# Interface replacements in a minibinder against GST-4.5

The target was glutathione S-transferase GST-4.5.

Target sequence: MEPVLFYGVPHGCSFGSIVALEWLGQPYRLHRIDMLSKRSDSFATVSPLGQTPAMITKDGKPLTESLAILHSIAARGLDKGLGFAQGTKKFDELNWMLSYLHTTLHSALGYGWNAYKLEEDDHAGKAFLRRLAREKSAEAYGYLQGVLEGREWLVGDAKTVGDAYFIGIARWGEDLGLFDIAREFPGIHKHMARLEADPAVIFAHAIEDETPHKSSGGFRGQLTVQELDTRLAA

Starting minibinder: SGSDDSAEEAFVQKMLNDPRTRRFLEKQLEEQLAAGDSDDDLYARWARRRGFRSDDPEDQLRMIARYLIRQI

The predicted pose of the binder on its target:
Amino acid sequence: MEPVLFYGVPHGCSFGSIVALEWLGQPYRLHRIDMLSKRSDSFATVSPLGQTPAMITKDGKPLTESLAILHSIAARGLDKGLGFAQGTKKFDELNWMLSYLHTTLHSALGYGWNAYKLEEDDHAGKAFLRRLAREKSAEAYGYLQGVLEGREWLVGDAKTVGDAYFIGIARWGEDLGLFDIAREFPGIHKHMARLEADPAVIFAHAIEDETPHKSSGGFRGQLTVQELDTRLAA
Amino acid sequence: SGSDDSAEEAFVQKMLNDPRTRRFLEKQLEEQLAAGDSDDDLYARWARRRGFRSDDPEDQLRMIARYLIRQI
């Protein structure tokens, strides 16, 4: 049975996983979570915390967290260079990059999203979280820009799930109004612009925005709620 | 404060000015209105708690966008 990736709102965390699945080229389906409504009991089985991305793997098992999902995709895409075998130097390099993206860049930008969750009149808390987001994200963008000097890809000589994760979260610096990335981090901007031309990234945008889309990979269509319920009942 | 409120408003306006994102928000609004009353409508409960009371479609799109930003 093909895996199913669950995703939510535009600009959300699932973007990189959709890109990675397109690059993998194997059959998969998508299911958008209606963020305006209470999560279904079926989705709660897949993602107890109600978060996206979430995935039902090829073996019918739930898997959550972007980093875990991307490792799972990478392991299926070794022949495409999307990941590397565990126990190799290249795996250690990719795992380091995925970890850095997760614990440093994603977490730093996440303070900016969390500021919107504070009480509307908590102006000091919001200002603090935005300042923290900017300071820590600037450090991370600067480091990643250095990694990209003289390189086309974050790890090795071809695109990996590291680049997929990167494009899904690097856009948040401008979304949150924290940076003019083209001016402040031209190397980051260059890599983002290059990835934005990739057919998988274009597809992921169209999926998020519910506009006409063309898969360059193995997308098999949206999974309906009824199909999801049937799959989880088995 | 004002600068944080300005950042949220700027992002909401960016979403509404982007034709693809705007169309997505319009579809969400259409589905919201077509669904009728539902105990499971988290957005409606959230908006009601904030005293939102506008029939202006543009205000409705802004409020849905504000809700969705908090889901990221």
């Amino acid at each position: 049975m093909e895996p199913v990736l669950f995703y939510g709102v535009p600009h959300g965390c699932s973007f990189g996983s959709i890109v990675a699945l397109e690059w993998l080229g194997q059959p998969y389906r998508l299911h958008r979570i209606d963020m305006l409504s209470k999560r279904s009991d079926s989705f709660a089985t897949v993602s107890p915390l109600g978060q996206t991305p979430a995935m039902i793997t090829k073996d019918g098992k739930p898997l959550t967290e972007s980093l875990a999902i991307l490792h799972s995709i990478a392991a299926r895409g070794l022949d495409k260079g999307l990941g590397f075998a565990q126990g190799t130097k290249k795996f250690d390099e990719l795992n380091w990059m995925l970890s850095y993206l997760h614990t440093t860049l994603h977490s730093a930008l996440g303070y900016g999203w969390n500021a919107y969750k504070l009480e509307e009149d908590d102006h000091a808390g919001k200002a603090f979280l935005r300042r923290l987001a900017r300071e820590k994200s600037a450090e991370a963008y600067g480091y990643l820009q250095g990694v990209l000097e003289g390189r086309e890809w974050l790890v090795g000589d071809a695109k990996t799930v590291g680049d997929a994760y990167f494009i899904g979260i690097a856009r948040w610096g401008e979304d949150l109004g924290l940076f003019d990335i083209a001016r402040e981090f031209p190397g980051i901007h260059k890599h983002m612009a290059r990835l934005e031309a990739d057919p998988a990234v274009i597809f992921a945008h169209a999926i998020e925005d519910e506009t006409p889309h063309k898969s360059s990979g193995g997308f098999r269509g949206q999974l309906t709620v009824q199909e999801l319920d049937t799959r989880l009942a088995a | 404060s004002g600068s944080d409120d300005s950042a949220e408003e700027a992002f909401v306006q960016k979403m509404l000015n982007d034709p693809r994102t705007r169309r997505f928000l319009e579809k969400q609004l259409e589905e919201q209105l077509a669904a009728g009353d539902s105990d499971d409508d988290l957005y409606a409960r959230w908006a009601r708690r904030r005293g939102f009371r506008s029939d202006d479609p543009e205000d409705q799109l802004r409020m849905i966008a504000r809700y969705l930003i908090r889901q990221i």

All structures and binding effects were predicted computationally, not measured.

## Mutant 1: p.Glu31Arg

With p.Glu31Arg included, the binder was predicted to outbind the starting design. Glu31, in helix 2, had no stable contact, and arginine only grazed the target's Glu210. Trading a negative charge for a positive one near that carboxylate probably helped even without a tight pairing. This mutant became the running best.

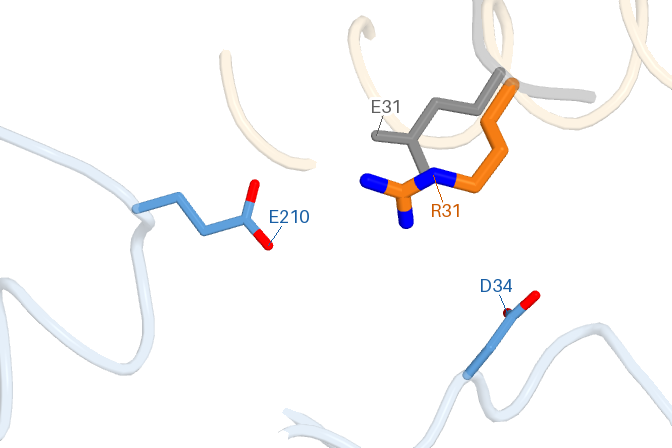
p.Glu31Arg near target Asp34 and Glu210, with the old side chain gray, the new one orange and target residues blue. Here and below, any dashes link polar atoms that lie close in one sampled model; only those that persist from model to model count as bonds in the text.

## Mutant 2: p.Lys27Asp and p.Arg70Lys

These replacements reduced predicted affinity and were dropped. In helix 2, Lys27 had hydrogen-bonded to the backbone of target Glu210, whereas aspartate put a like charge beside that residue. In helix 4, Lys70 preserved arginine's contacts with target Tyr116 but lost its salt bridge to Glu120. Either change could have been responsible.

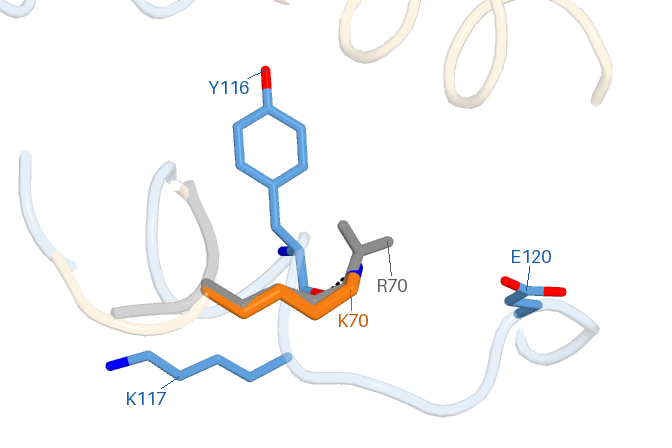
p.Arg70Lys beside target Tyr116, Lys117 and Glu120.

## Mutant 3: p.Arg20Gln and p.Ile69Lys

For this pair, binding was expected to fall sharply, and neither was kept. Gln20, in helix 2, still lay against target Asp209 and Thr211. Ile69, in helix 4, had rested on target Trp113 and Tyr116, but lysine touched only Tyr116. A charged group plausibly suited that aromatic patch poorly, though it was not tested alone.

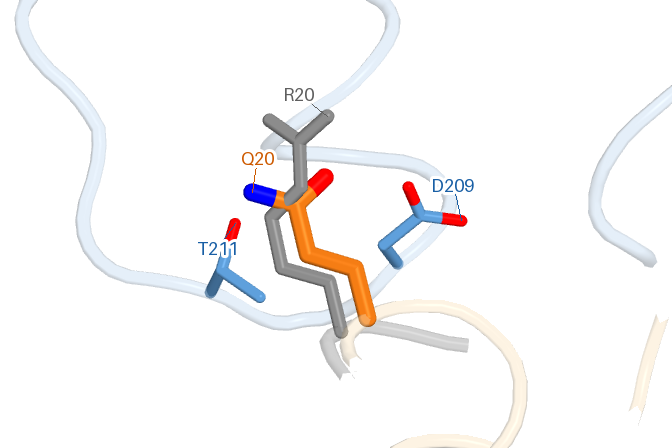
p.Arg20Gln with target Asp209 and Thr211.

## Mutant 4: p.Met15Arg and p.Tyr67Phe

Carrying both replacements, the binder was predicted to outbind the running best, and both were retained. In helix 1, Met15 had no lasting contact, while arginine brushed target Pro10 and His11. In helix 4, Phe67 stayed against target Leu36 but, lacking the hydroxyl, gave up a hydrogen bond to the Met35 backbone. Elsewhere, binder Asp5 gained a salt bridge to target Lys126, and binder Lys14 lost one to Asp175. These contacts did not clearly explain the gain.

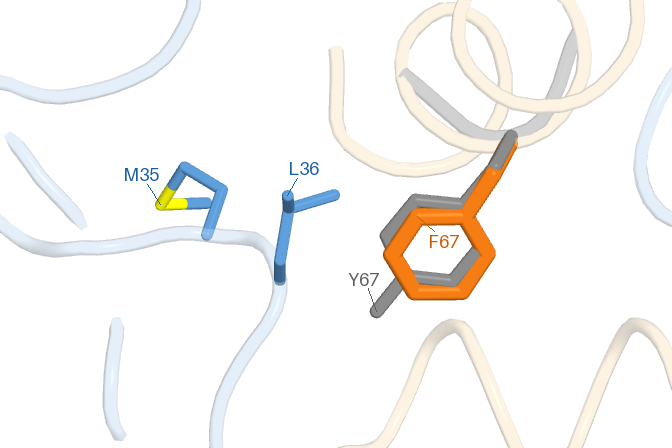
p.Tyr67Phe next to target Met35 and Leu36.

## Mutant 5: p.Leu68Tyr and p.Ile69Tyr

These helix 4 replacements greatly reduced modelled affinity and were discarded. Tyr68 kept leucine's contacts with target Val9 and Leu36 and added Met35, while Tyr69 held on to target Trp113 but lost Tyr116. The bulkier, more polar rings may have fitted this hydrophobic surface less well than the aliphatic side chains.

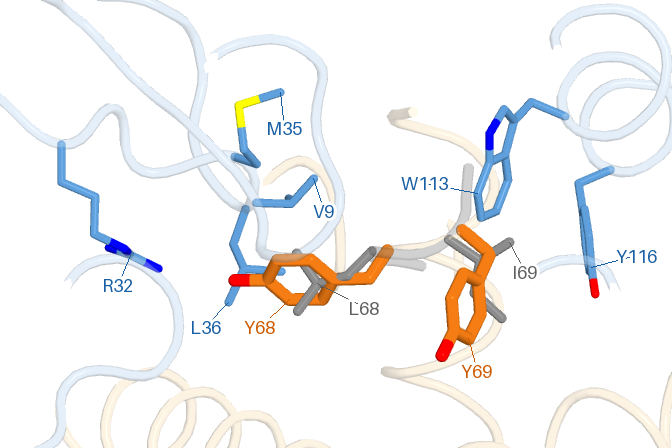
p.Leu68Tyr and p.Ile69Tyr among target Val9, Met35, Leu36, Trp113 and Tyr116.

## Mutant 6: p.Arg20Glu and p.Arg50Glu

For these charge reversals, binding was expected to fall, so both arginines stayed. Arg20 had formed a salt bridge with target Asp209, and Arg50, in helix 3, with target Glu120. Each glutamate now faced a like charge, presumably turning attraction into repulsion.

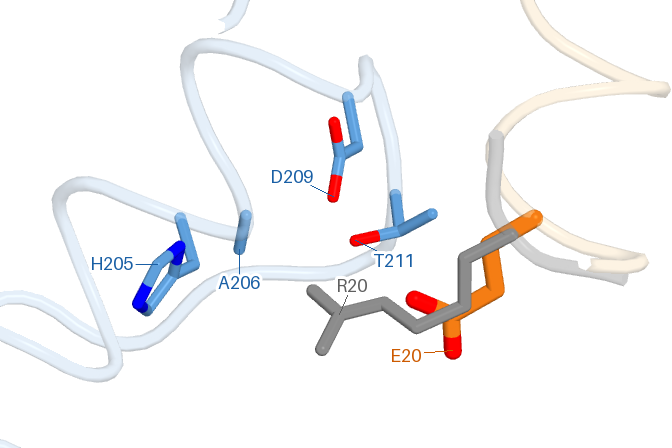
p.Arg20Glu near target His205, Ala206, Asp209 and Thr211.

## Mutant 7: p.Asp4Ala and p.Lys27Arg

With this pair included, the binder was predicted to outbind the running best, and it took over that role. Ala4, in helix 1, leaned on target Lys126 as aspartate had. Arg27 kept lysine's hydrogen bond to the target's Glu210 backbone, reached the Asp209 backbone too, and formed a salt bridge with Glu210. The guanidinium group's ability to engage several acceptors was a plausible cause, although alanine's share could not be separated.

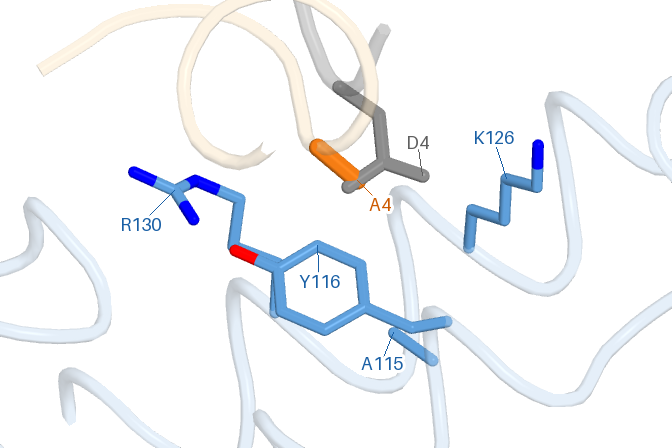
p.Asp4Ala with target Ala115, Tyr116, Lys126 and Arg130.

## Mutant 8: p.Phe11Leu and p.Tyr43Phe

These replacements lowered predicted affinity and were not kept. Phe11, in helix 1, had sat against target His11 and Asp175, while leucine touched Tyr116 instead. In helix 3, Phe43 preserved both the packing and the backbone hydrogen bond with target Leu36. That made losing the ring at position 11 the likelier cause.

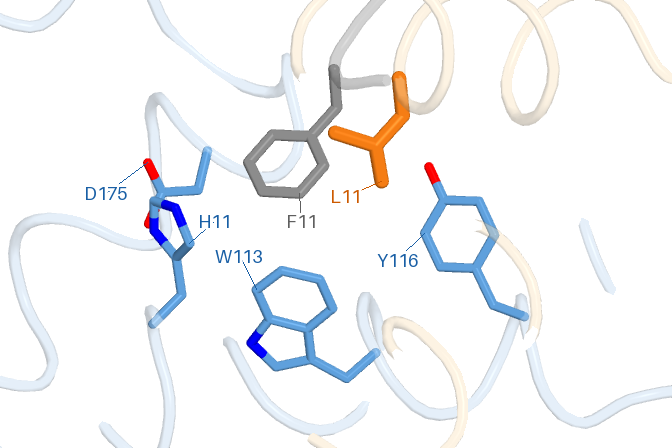
p.Phe11Leu amid target His11, Trp113, Tyr116 and Asp175.

## Mutant 9: p.Glu8Asp

For p.Glu8Asp, binding was expected to fall steeply, and glutamate stayed. This helix 1 residue still touched target Tyr116 and even gained salt bridges to Lys126 and Arg130. However, binder Gly2, Asp5 and Phe11 lost their respective contacts with target Arg130, Lys126 and His11. The shorter side chain may have formed its new pairings at the expense of how the helix sat.

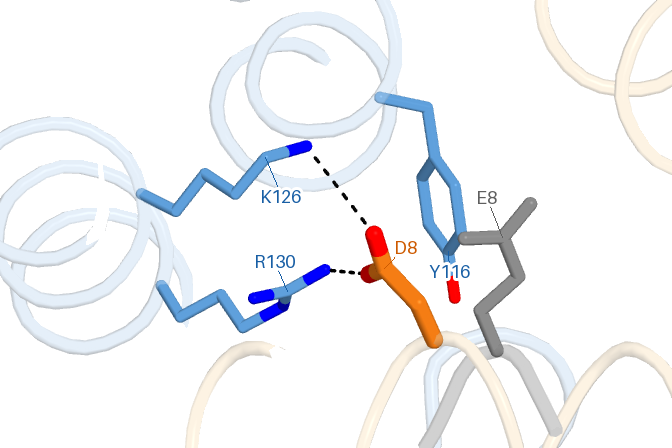
p.Glu8Asp beside target Tyr116, Lys126 and Arg130.

## Mutant 10: p.Arg15Glu

With p.Arg15Glu, the binder was predicted to underperform the running best, so arginine remained. By this stage Arg15 formed a salt bridge with target Asp209. Glutamate instead lay against target His11 and hydrogen-bonded to it, which apparently did not make up for reversing the charge near an acidic loop.

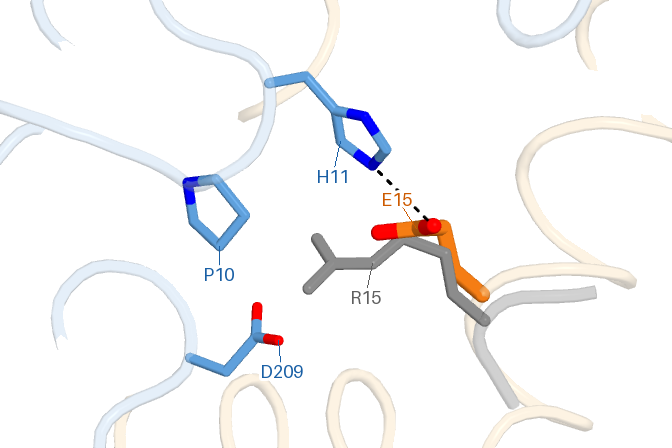
p.Arg15Glu near target Pro10, His11 and Asp209.

## Mutant 11: p.Glu8Pro and p.Arg27Glu

These replacements strongly reduced computed affinity and were rejected. Glu27 lost arginine's hydrogen bonds and salt bridge and set a negative charge beside target Glu210. Pro8 exchanged packing against target Tyr116 for a backbone hydrogen bond and touched Arg130, while binder Ala4 and Asp5 let go of target Lys126. Repulsion and a proline-distorted helix could both have contributed.

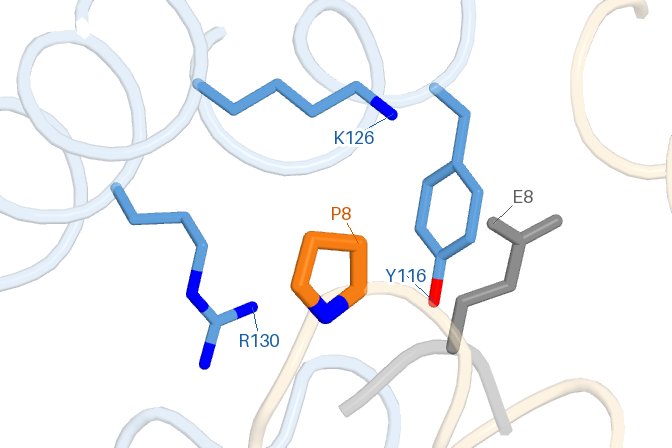
p.Glu8Pro with target Tyr116, Lys126 and Arg130.

## Mutant 12: p.Asp40His and p.Asp41Glu

For these loop replacements, binding was expected to fall, and both aspartates stayed. Asp40 had nestled against target Lys38 with a hydrogen bond between their backbones, whereas histidine only skimmed that stretch. Position 41 went from glancing contact to a hydrogen bond with target Ser37, seemingly too little to offset the lost backbone pairing.

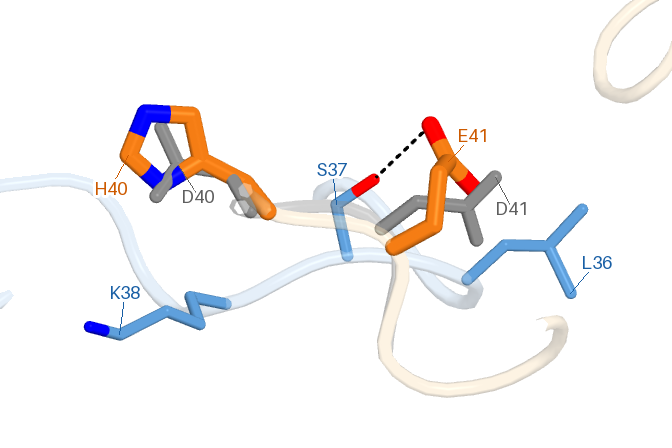
p.Asp40His and p.Asp41Glu along target Leu36, Ser37 and Lys38.

## Mutant 13: p.Phe24Asp and p.Leu68Val

With both included, the binder was predicted to trail the running best by a wide margin, and neither was adopted. Phe24, in helix 2, had spanned target Pro10, Arg32, Met35, Asp209 and Glu210. Aspartate traded that broad packing for a salt bridge to Arg32 and a like charge near Glu210. The smaller Val68 touched target Pro10 in place of Val9 and Met35. Lost nonpolar coverage at either site probably mattered.

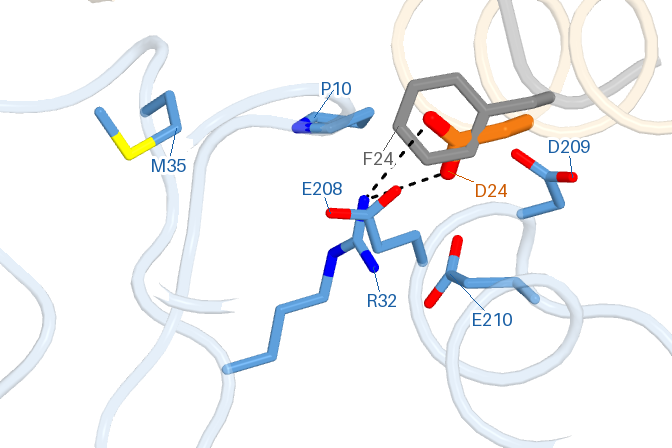
p.Phe24Asp among target Pro10, Arg32, Met35, Asp209 and Glu210.

## Mutant 14: p.Glu8Gln and p.Gln71Met

These replacements were about neutral for predicted affinity and were not carried forward. Gln8 still met target Tyr116, and Met71, in helix 4, met target Val9 as glutamine had. This suggested that position 8 did not need a negative charge.

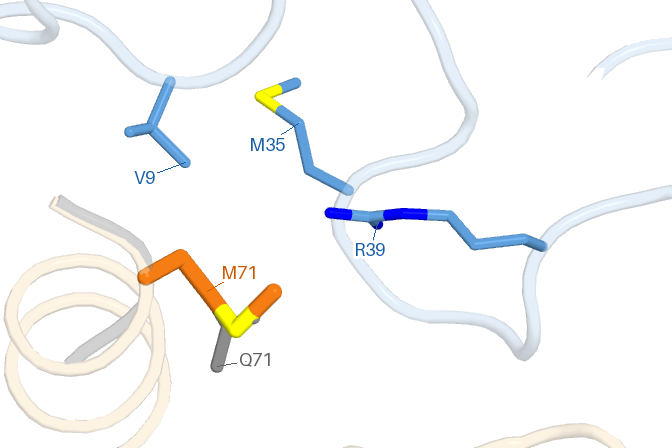
p.Gln71Met near target Val9, Met35 and Arg39.

## Mutant 15: p.Glu8Phe and p.Gln32Met

For this pair, binding was expected to hold, leaving the running best unchanged. Phe8 maintained the contact with target Tyr116, and Met32, in helix 2, maintained the one with target Leu36. More hydrophobic side chains against the same partners brought no evident benefit.

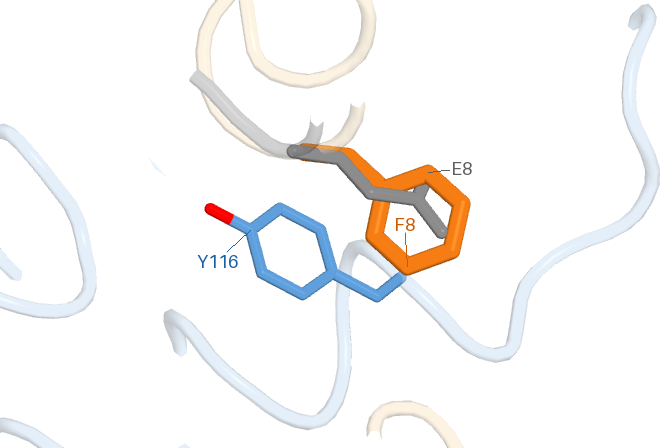
p.Glu8Phe beside target Tyr116.

## Mutant 16: p.Arg31Lys and p.Asp41Asn

With these included, the binder was predicted to track the running best closely, and neither was retained. Lys31 only grazed target Glu210, with which arginine by then formed a salt bridge, and Asn41 remained at the fringe of target Leu36. The charge at position 31 seemed to matter more than a direct pairing.

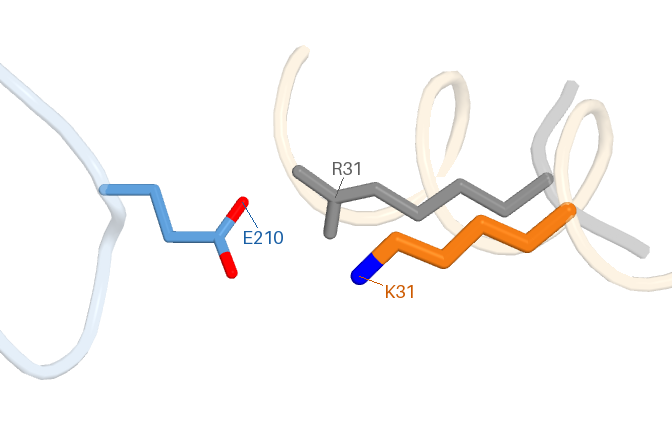
p.Arg31Lys with target Glu210.

## Mutant 17: p.Arg31Asn and p.Leu68Trp

These replacements reduced predicted affinity and were dropped. Neutral Asn31 lost contact with target Glu210. Trp68 kept target Val9 and Met35, added Pro10 and His11, and hydrogen-bonded to the Pro10 backbone, but binder Phe11 lost its contact with His11. The missing charge, crowding by the indole, or both may have outweighed the extra packing.

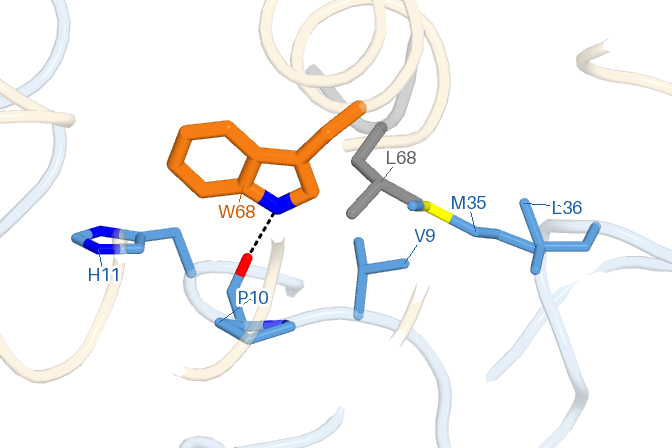
p.Leu68Trp among target Val9, Pro10, His11, Met35 and Leu36.

## The final design and what the predictions favored

Mutant 7 was the best overall, carrying p.Asp4Ala, p.Met15Arg, p.Lys27Arg, p.Glu31Arg and p.Tyr67Phe. It was predicted to bind far better than the start, with a confidently modelled interface.

Final sequence: SGSADSAEEAFVQKRLNDPRTRRFLERQLERQLAAGDSDDDLYARWARRRGFRSDDPEDQLRMIARFLIRQI

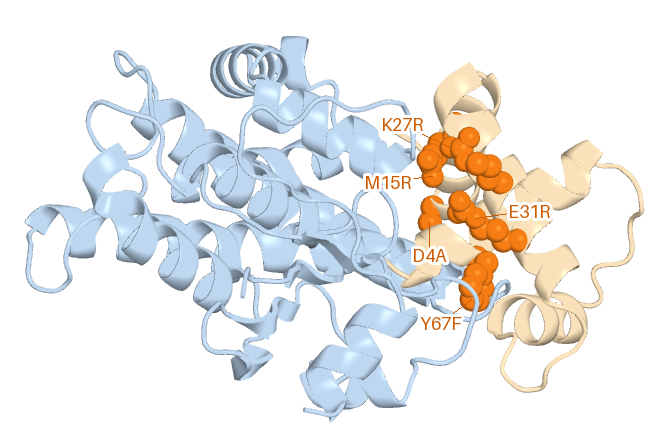
The final complex, with the target pale blue, the binder pale orange and side chains that differ from the start as orange spheres.

The predictions favored positive charge facing the target's Asp209 and Glu210, supplied by arginine at binder positions 15, 27 and 31, with lysine apparently acceptable at 31. Binder Arg50 and Arg66 similarly paired with target Glu120. The favored packing came from aromatic Phe11 and Phe24 and aliphatic Leu68 and Ile69, supported by Phe67 and Ile72. Binder residues 40, 42 and 43 paired their backbones with the target's Leu36 to Lys38 loop.

Binder positions 32 and 71 appeared tolerant, as did position 8 for glutamine or phenylalanine, but not aspartate. The predictions argued against acids facing the target's acidic loops, proline in helix 1, shrinking Phe11 or Phe24, and resizing or charging the aliphatic pair, though most of that evidence came from paired replacements. New salt bridges did not raise predicted affinity when they came at the cost of the packing around Phe11 or Phe24 against the target's Pro10 and His11.